Designing an antibody Fv against a Nif11 domain-containing protein

The binder covers a lysine-rich surface of a bacterial Nif11 domain-containing protein, where helices and their adjoining loops present charged, aromatic and backbone groups.

Target sequence: MSMKISGLDNLSKKLNKIKKSAEKIHGNHSVPITEFFNNEFMCKYSKFKSFGEFADKSGFDFSDIESINDAELDAFICKKTSFSSWEEMKSAAAKDWALKQLEF

Starting Fv: VH: EVKLEESGGGLVQPGGSMKLSCATSGFSGNPPYIDWVRQSPEKGLEWVAEIFIGTDTTATYYAESVKGRFTISRDDSKRRVYLQMNTLRAEDTGIYYCTGSELGSTANKYWGQGTLVTVSA VL: DVVMTQTPLSLPVSLGNQASISCRSSQSLSPGNGEKHLHWYLQKPGQSPKLLIYKVSNRASGVPDRFSGSGSGTDFTLKISRVEAEDLGVYFCSQGFSEPPTFGSGTKLEIK

Structure prediction before any mutation:
């Protein structure tokens, strides 16, 4: 059982890192949002080359995310990206960022 | 019943201007996204422009081939979407369709009958 | 831009036979469930295009179950199990994932 225990510990560390990264994206003001939504991520999963272009073309004010209508934001995400919602997009970005922190 | 009806096409000389109109009806409110798609023998189906109207925001999107020359707009009181086309070129010739999608979809579910734009000297 | 390549460009088929139309994208649509932006349209002679299949495999309202879509990544297929006379027209695939949204050049289904 030592190998399974060792693998579970490593997985738990990765999951905690991902959770912490998602908390940084979700409603936080201490980490630049472009660190998670970098140009590689935006080009891979959206119609846009950068988060700046994404935000500008959306017409939403992403400096005040809580004031954005949830249904309209999710519709924009669903139409302009590979994701079904803003929450899904944030989770994917946090996952990609966390994997890079694990030096893969 | 959702209906889209285009109008305003016709013959125009290169460098001229034309304004297309799309009447929207049968939606349970103003549709959040309306697109213009054109069709020609040379290029087939080609996306032209899109407008999004939300509660507090308006966003417009254009194909590179029409940026700076075409303007999409909406008049909610008349339930119409417009495509103002300036500095027209021969390659803008085609049938222009007004299209709509359901919320969050990229599928063009609703299509008008099309209006013909001919740009010729 | 993402180029959508359809084959064949012309497809003559006898009534009752199966038809198969291929659509290949110049870049993968797999990232982030991007296949949900892969759609198929039918344009009958003298008509506007009509949505046939959305999100790879979902039939639009009123579309008979003899139509089916499949595929992933760069390769997508539309099948008609038993071609009927009303199926005559040009079939287009499209991607709405990458800007600008783009359409295939079309496959003309011809009844023998």
């Amino acid at each position: 059982m030592s190998m399974k225990i060792s693998g579970l510990d490593n997985l738990s560390k990765k999951l905690n890192k991902i959770k912490k990264s998602a908390e940084k994206i979700h409603g936080n003001h201490s980490v630049p949002i472009t660190e998670f939504f970098n140009n590689e991520f935006m080009c891979k999963y959206s119609k846009f080359k950068s988060f700046g272009e994404f935000a500008d073309k959306s017409g939403f004010d992403f400096s005040d995310i809580e004031s954005i209508n949830d249904a309209e934001l999710d519709a924009f995400i669903c139409k302009k990206t590979s994701f079904s919602s803003w929450e899904e997009m944030k989770s994917a970005a946090a996952k990609d960022w966390a994997l890079k922190q694990l030096e893969f | 019943e959702v209906k889209l009806e285009e109008s305003g096409g016709g013959l125009v000389q290169p460098g001229g201007s034309m304004k297309l109109s799309c009447a929207t009806s049968g939606f349970s409110g103003n549709p959040p996204y309306i697109d213009w798609v054109r069709q020609s023998p040379e290029k087939g189906l080609e996306w032209v422009a899109e407008i999004f109207i939300g509660t507090d925001t308006t966003a417009t999107y254009y194909a590179e081939s029409v940026k700076g020359r075409f303007t999409i707009s909406r008049d909610d009181s008349k339930r119409r979407v417009y495509l103002q086309m300036n500095t027209l070129r021969a390659e803008d010739t085609g049938i222009y369709y007004c299209t709509g999608s359901e919320l969050g979809s990229t599928a063009n579910k609703y299509w008008g009958q099309g209006t013909l734009v001919t740009v010729s000297a | 831009d993402v180029v959508m390549t359809q084959t064949p460009l012309s497809l003559p088929v006898s009534l009752g036979n199966q038809a198969s139309i291929s659509c290949r994208s110049s870049q993968s649509l797999s990232p982030g469930n991007g296949e949900k932006h892969l759609h198929w349209y039918l344009q009958k002679p003298g008509q506007s295009p009509k949505l046939l299949i959305y999100k790879v495999s979902n039939r639009a309202s009123g579309v008979p179950d003899r139509f089916s879509g499949s595929g992933s990544g760069t390769d997508f297929t539309l099948k008609i199990s038993r071609v009927e006379a009303e199926d005559l027209g040009v079939y287009f695939c499209s991607q709405g994932f990458s800007e600008p949204p783009t359409f295939g050049s079309g496959t003309k289904l011809e009844i023998k």

Binder residues carry HC (heavy chain) or LC (light chain), numbered sequentially along each chain; unprefixed residues are the target's. Initially, HC loops surround Phe60, Glu72 and Lys79, while LC loops meet Lys47 and Thr81 to Phe83. Each variant is compared with the template, the best design so far. No experiment backs these structures or binding outcomes; all are computed.

1. Q: How does LC H37F stack up against the template? A: Ahead in predicted binding, so it becomes the template. The histidine in CDR-L1 hydrogen-bonds to the Thr81 backbone; phenylalanine instead packs against Thr81 and Lys79, while LC Lys36 gains a bond to the Cys78 backbone. A nonpolar ring probably suits the hydrocarbon stem of Lys79.

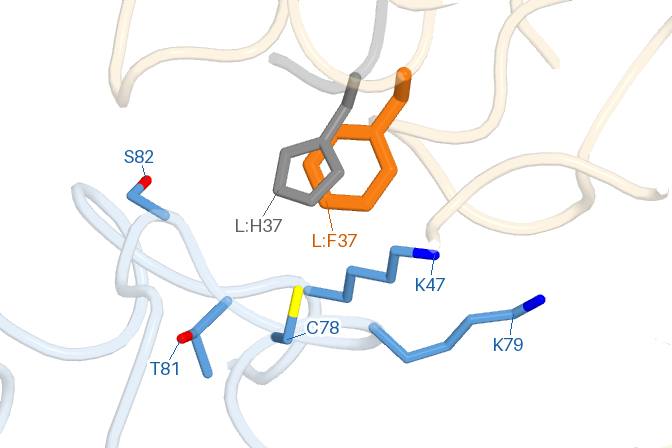
LC H37F near Lys79 and Thr81, with the old side chain gray, the new one orange and target residues blue. Here and below, any dashes link polar atoms that lie close in one sampled model; the text counts only contacts that most of the models share.

2. Q: Is HC G54A with HC L103A expected to keep, gain or lose binding? A: Likely to gain, and both are carried forward. In CDR-H2, glycine only grazes Glu72, whereas alanine rests against Glu72 and Phe60. The CDR-H3 substitution gives up most contact with Ala75. The added methyl may fill a small gap, but neither substitution is tested alone.

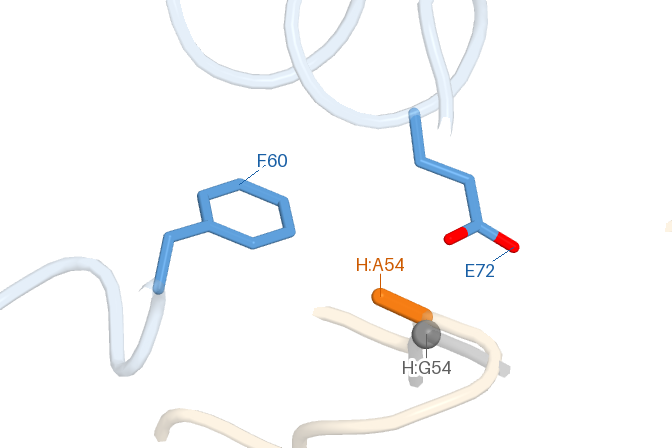
HC G54A beside Phe60 and Glu72.

3. Q: What does HC T106V do to complex formation? A: It is predicted to leave it about unchanged, and the template stays. This CDR-H3 threonine packs against Cys78; the similarly shaped valine only brushes Cys78 and Lys79. The hydroxyl appears dispensable.

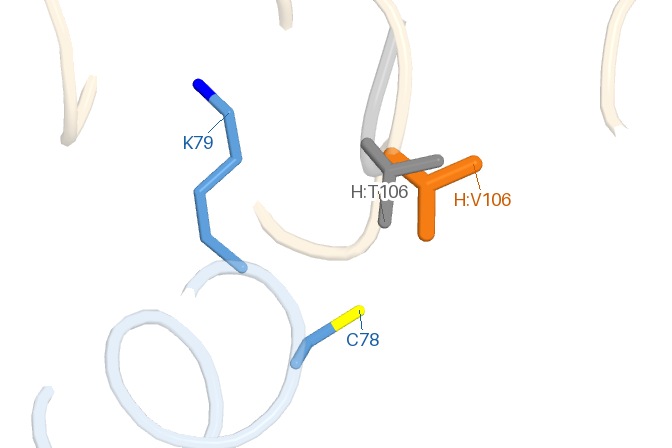
HC T106V near Cys78 and Lys79.

4. Q: Where does HC D56S with HC T106V stand against the template? A: Roughly level in predicted binding, so the template holds. The CDR-H2 aspartate has no stable target contact, and serine merely skims Phe60 and Glu72. Valine behaves as before, suggesting that both positions are peripheral.

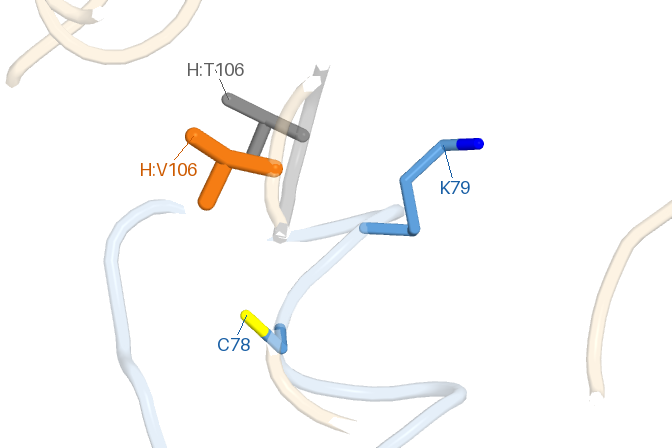
HC T106V, from the double variant, near Cys78 and Lys79.

5. Q: Should HC D35L with HC T57I keep, gain or lose binding? A: A large loss is likely, and both are dropped. Leucine removes the CDR-H1 aspartate's salt bridge to Lys79, and the bridge from HC Glu50 to that lysine also goes. Isoleucine keeps threonine's packing on Gly59 and Phe60 but loses its hydrogen bond to the Gly59 backbone. Either polar loss could be responsible.

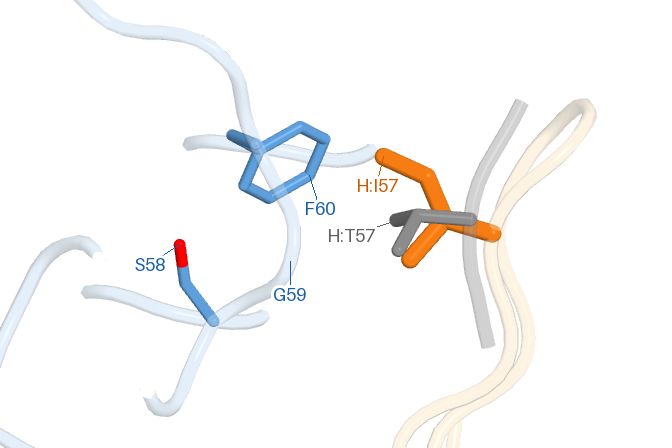
HC T57I beside Ser58, Gly59 and Phe60.

6. Q: How do HC P32N and HC D35F affect complex formation? A: It is predicted to be disfavoured, so the template stays. In CDR-H1, asparagine sits closer against Ala75 than proline does. Phenylalanine packs on Lys79, but that lysine again loses its bridges to HC Asp35 and HC Glu50. A greasy side chain may be a poor neighbour for its charged tip, though the pairing leaves this uncertain.

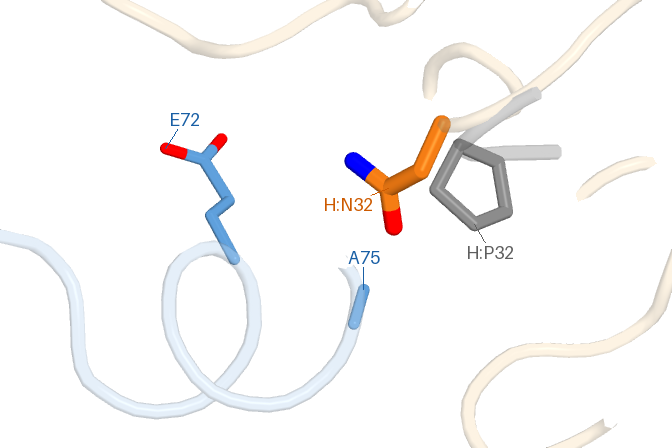
HC P32N near Glu72 and Ala75.

7. Q: How does LC F97D compare with the template? A: Far behind in predicted binding, and it is discarded. This CDR-L3 phenylalanine only lightly contacts Lys44, Lys47 and Ser82. Aspartate might seem suited to nearby lysines, yet the variant cannot be placed reliably on the target. The contacts do not explain why.

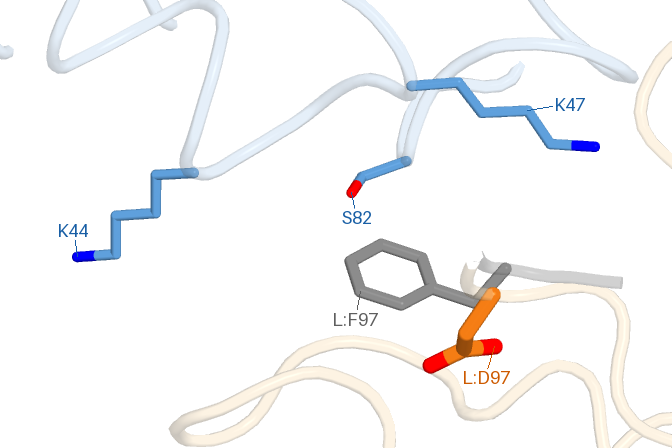
LC F97D laid onto the earlier pose, near Lys44, Lys47 and Ser82.

8. Q: Are HC S101A, HC G104R and LC P31I together expected to keep, gain or lose binding? A: Likely to lose heavily, so none is kept. In CDR-H3, alanine loses serine's faint contact with Lys79, while arginine, replacing a glycine that grazes Cys78, bridges to Asp74. Isoleucine packs on Tyr45 and Ser46, where proline only brushes Lys44. However, LC Gly32 and LC Asn33 lose hydrogen bonds to Ser82, and LC Lys36 loses its bond to Cys78. Disturbing CDR-L1 may outweigh the new contacts.

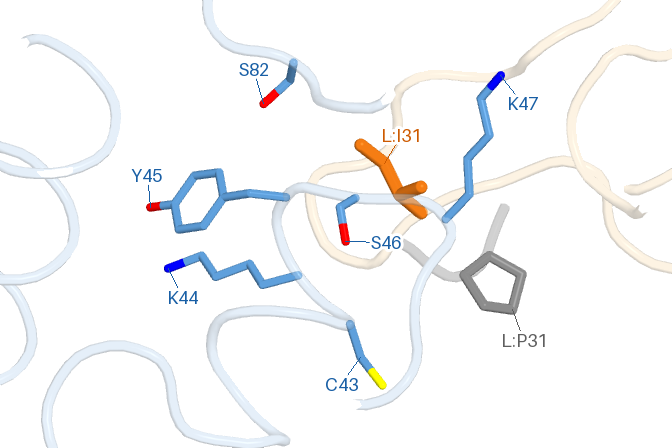
LC P31I near Lys44, Tyr45 and Ser46, with the old binder laid onto the new pose.

9. Q: What do HC F52M and HC T57S mean for complex formation? A: It is predicted to be disfavoured, and the template remains. Methionine keeps the CDR-H2 phenylalanine's contacts with Phe60 and Phe76, and serine moves threonine's backbone hydrogen bond from Gly59 to Ser58. Nearby, HC Ala54 leaves Phe60 and HC Asp35 loses its salt bridge. The slimmer pair may support this aromatic patch less well.

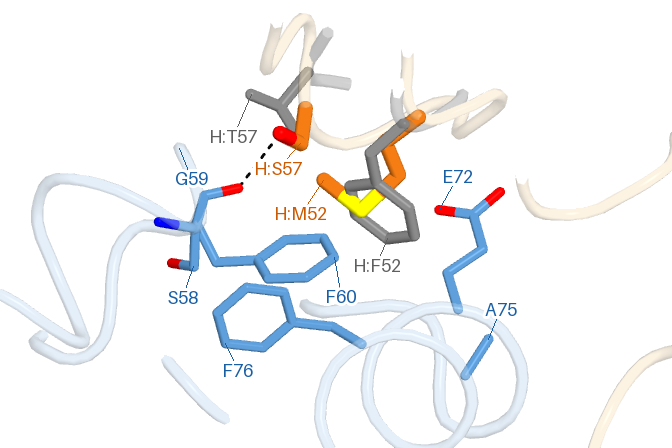
HC F52M and HC T57S near Ser58, Gly59, Phe60 and Phe76.

10. Q: How do HC F52S, LC K36F and LC E99Y stack up against the template? A: Far behind in predicted binding, with no trustworthy pose, so all are dropped. They remove the ring against Phe60 and Phe76, the lysine that bonds to the backbone of Cys78 and Thr81 to Phe83, and a salt bridge to Lys47. Blame cannot be divided among them.

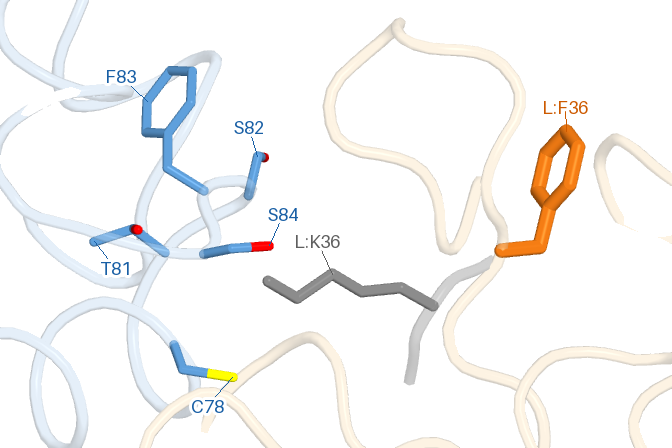
LC K36F laid onto the earlier pose, near Cys78 and Thr81 to Ser84.

11. Q: Will HC T106V, LC N33L and LC F97G together keep, gain or lose binding? A: They are likely to gain, and all join the template. Leucine trades asparagine's hydrogen bond to the Ser82 backbone for packing across Tyr45, Ser46, Thr81 and Ser82. Glycine only grazes Lys47, and valine again makes little contact. Lys79 loses its salt bridges but gains a hydrogen bond from HC Asn108, so those bridges seem replaceable. Since valine alone changes little, the LC pair probably supplies the gain, perhaps through leucine's broad contact.

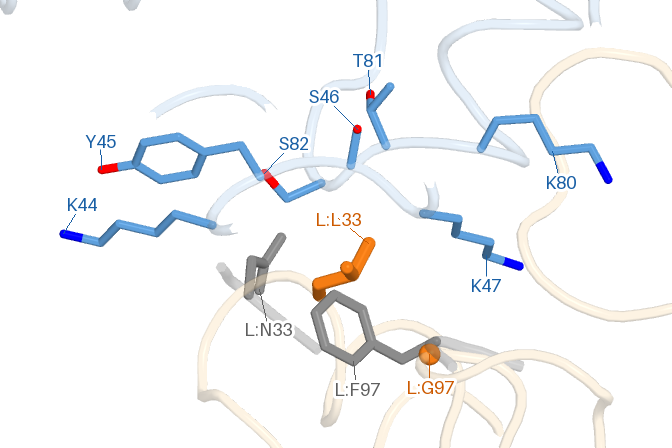
LC N33L and LC F97G near Tyr45, Ser46, Lys47, Thr81 and Ser82.

12. Q: What effect does HC D56S alone have on complex formation? A: Little is predicted, and it is not adopted. Serine again skims Phe60 and Glu72, where aspartate makes no lasting contact. The charge here seems unimportant.

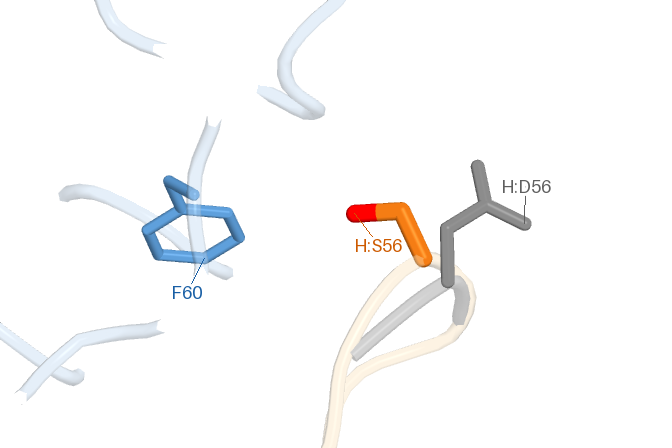
HC D56S near Phe60.

13. Q: Where does HC S105T stand against the template? A: Roughly level in predicted binding, so the template holds. Both serine and threonine make only glancing contact with Cys78 and Lys79 from CDR-H3, apparently leaving the extra methyl little to do.

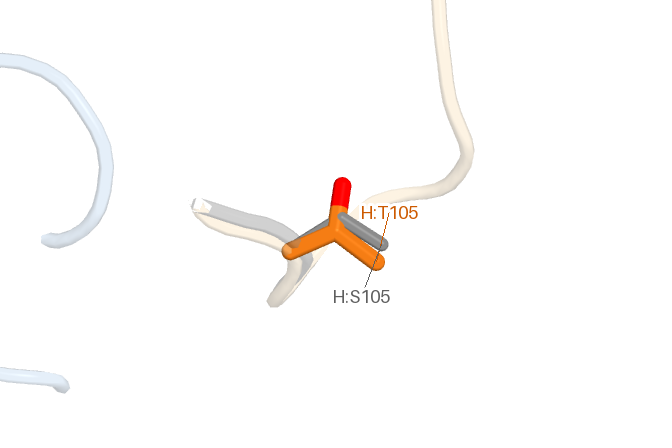
HC S105T, with no target residue close enough to draw.

14. Q: Are HC Y33W, HC A54S and LC V56I expected to keep, gain or lose binding? A: Likely to keep it, and none is adopted. Tryptophan retains the CDR-H1 tyrosine's packing on Phe76, Lys79 and Lys80 and adds a hydrogen bond to the Ala75 backbone. Serine packs as alanine does, and the CDR-L2 position stays off the target. Even with the Lys79 salt bridges restored, the added contacts bring no clear advantage.

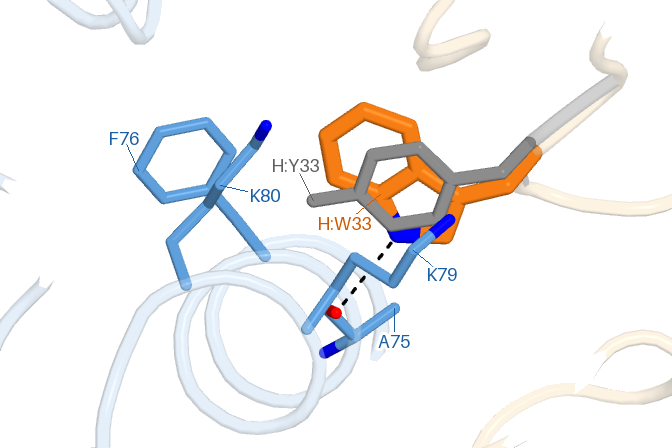
HC Y33W beside Ala75, Phe76, Lys79 and Lys80.

15. Q: How does HC P32K affect complex formation? A: It is predicted to be largely unaffected, and the template stays. Lysine gives up proline's packing on Ala75, but HC Pro31 now meets Ala75 and Glu72, possibly compensating.

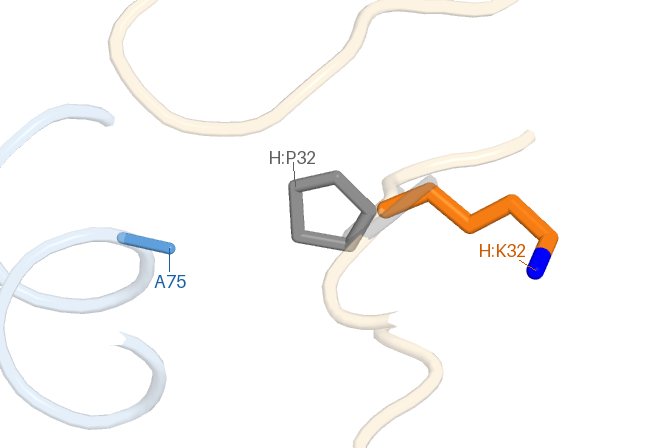
HC P32K near Ala75.

16. Q: How does HC T55R with LC L33S compare with the template? A: Behind in predicted binding, so both are dropped. In CDR-H2, arginine keeps the backbone hydrogen bond to Glu72 but loses the one from threonine's side chain, and forms no salt bridge. Serine abandons leucine's contacts, although LC Pro31 takes up Tyr45 and Ser46. Either loss could matter.

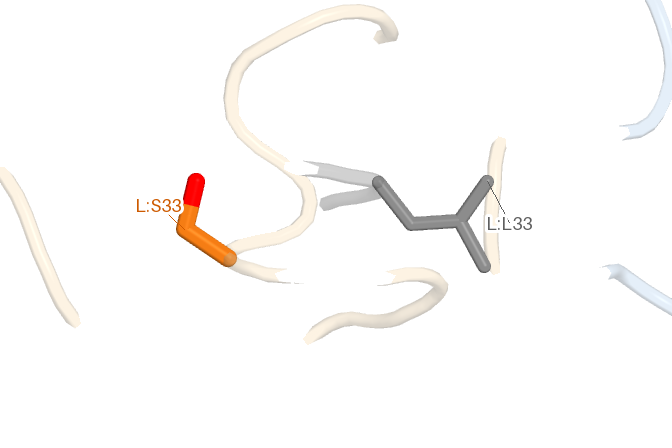
LC L33S with the old binder laid onto the new pose and no target residue close enough to draw.

17. Q: Should HC F52Y with LC L33T keep, gain or lose binding? A: A large loss is likely, and neither is kept. Tyrosine leaves Phe60 for Lys79 and Lys80 while still touching Phe76, and HC Tyr33 loses Phe76 and Lys80. Threonine holds none of leucine's contacts. Both changes plausibly weaken packing, and the returning Lys79 salt bridges do not make up for it.

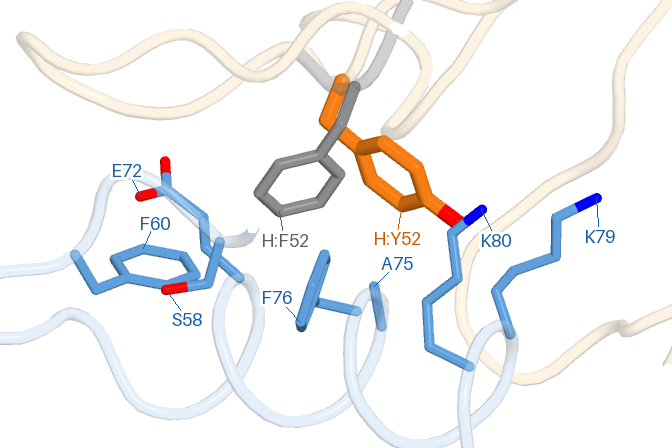
HC F52Y among Phe60, Phe76, Lys79 and Lys80.

The best design is variant 11, predicted to bind far better than the start. It carries HC G54A, HC L103A, HC T106V, LC N33L, LC H37F and LC F97G.

Final Fv: VH: EVKLEESGGGLVQPGGSMKLSCATSGFSGNPPYIDWVRQSPEKGLEWVAEIFIATDTTATYYAESVKGRFTISRDDSKRRVYLQMNTLRAEDTGIYYCTGSEAGSVANKYWGQGTLVTVSA VL: DVVMTQTPLSLPVSLGNQASISCRSSQSLSPGLGEKFLHWYLQKPGQSPKLLIYKVSNRASGVPDRFSGSGSGTDFTLKISRVEAEDLGVYFCSQGGSEPPTFGSGTKLEIK

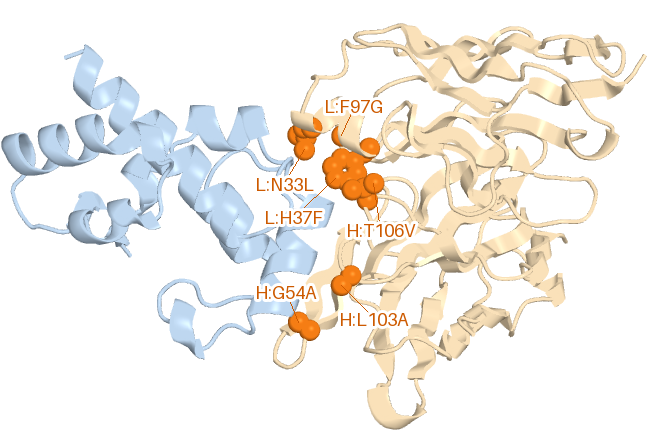
The final complex, with the target pale blue, the binder pale orange and changed side chains as orange spheres.

Against this target, the predictions favor nonpolar packing framed by hydrogen bonds. On the HC side, that means phenylalanine at 52 against Phe60 and Phe76, an aromatic at 33 along Lys79 and Lys80, and a small residue at 54. HC Thr55 and HC Thr57 bond to Glu72 and Gly59, while HC Glu50 and HC Asn108 give Lys80 and Lys79 polar partners. On the LC side, they favor leucine at 33 between Tyr45 and Ser82, phenylalanine at 37 against Lys47 and Lys79, and lysine at 36 to engage the backbone around Thr81. HC positions 32, 56, 105 and 106 tolerate the substitutions tried.

The predictions argue against aspartate at LC 97. Less firmly, since these changes come in combinations, they disfavor hydrophobic residues at HC 35, replacing HC Phe52, and small polar residues in place of LC Leu33. Despite the target's many lysines, extra salt bridges alone do not signal better predicted binding.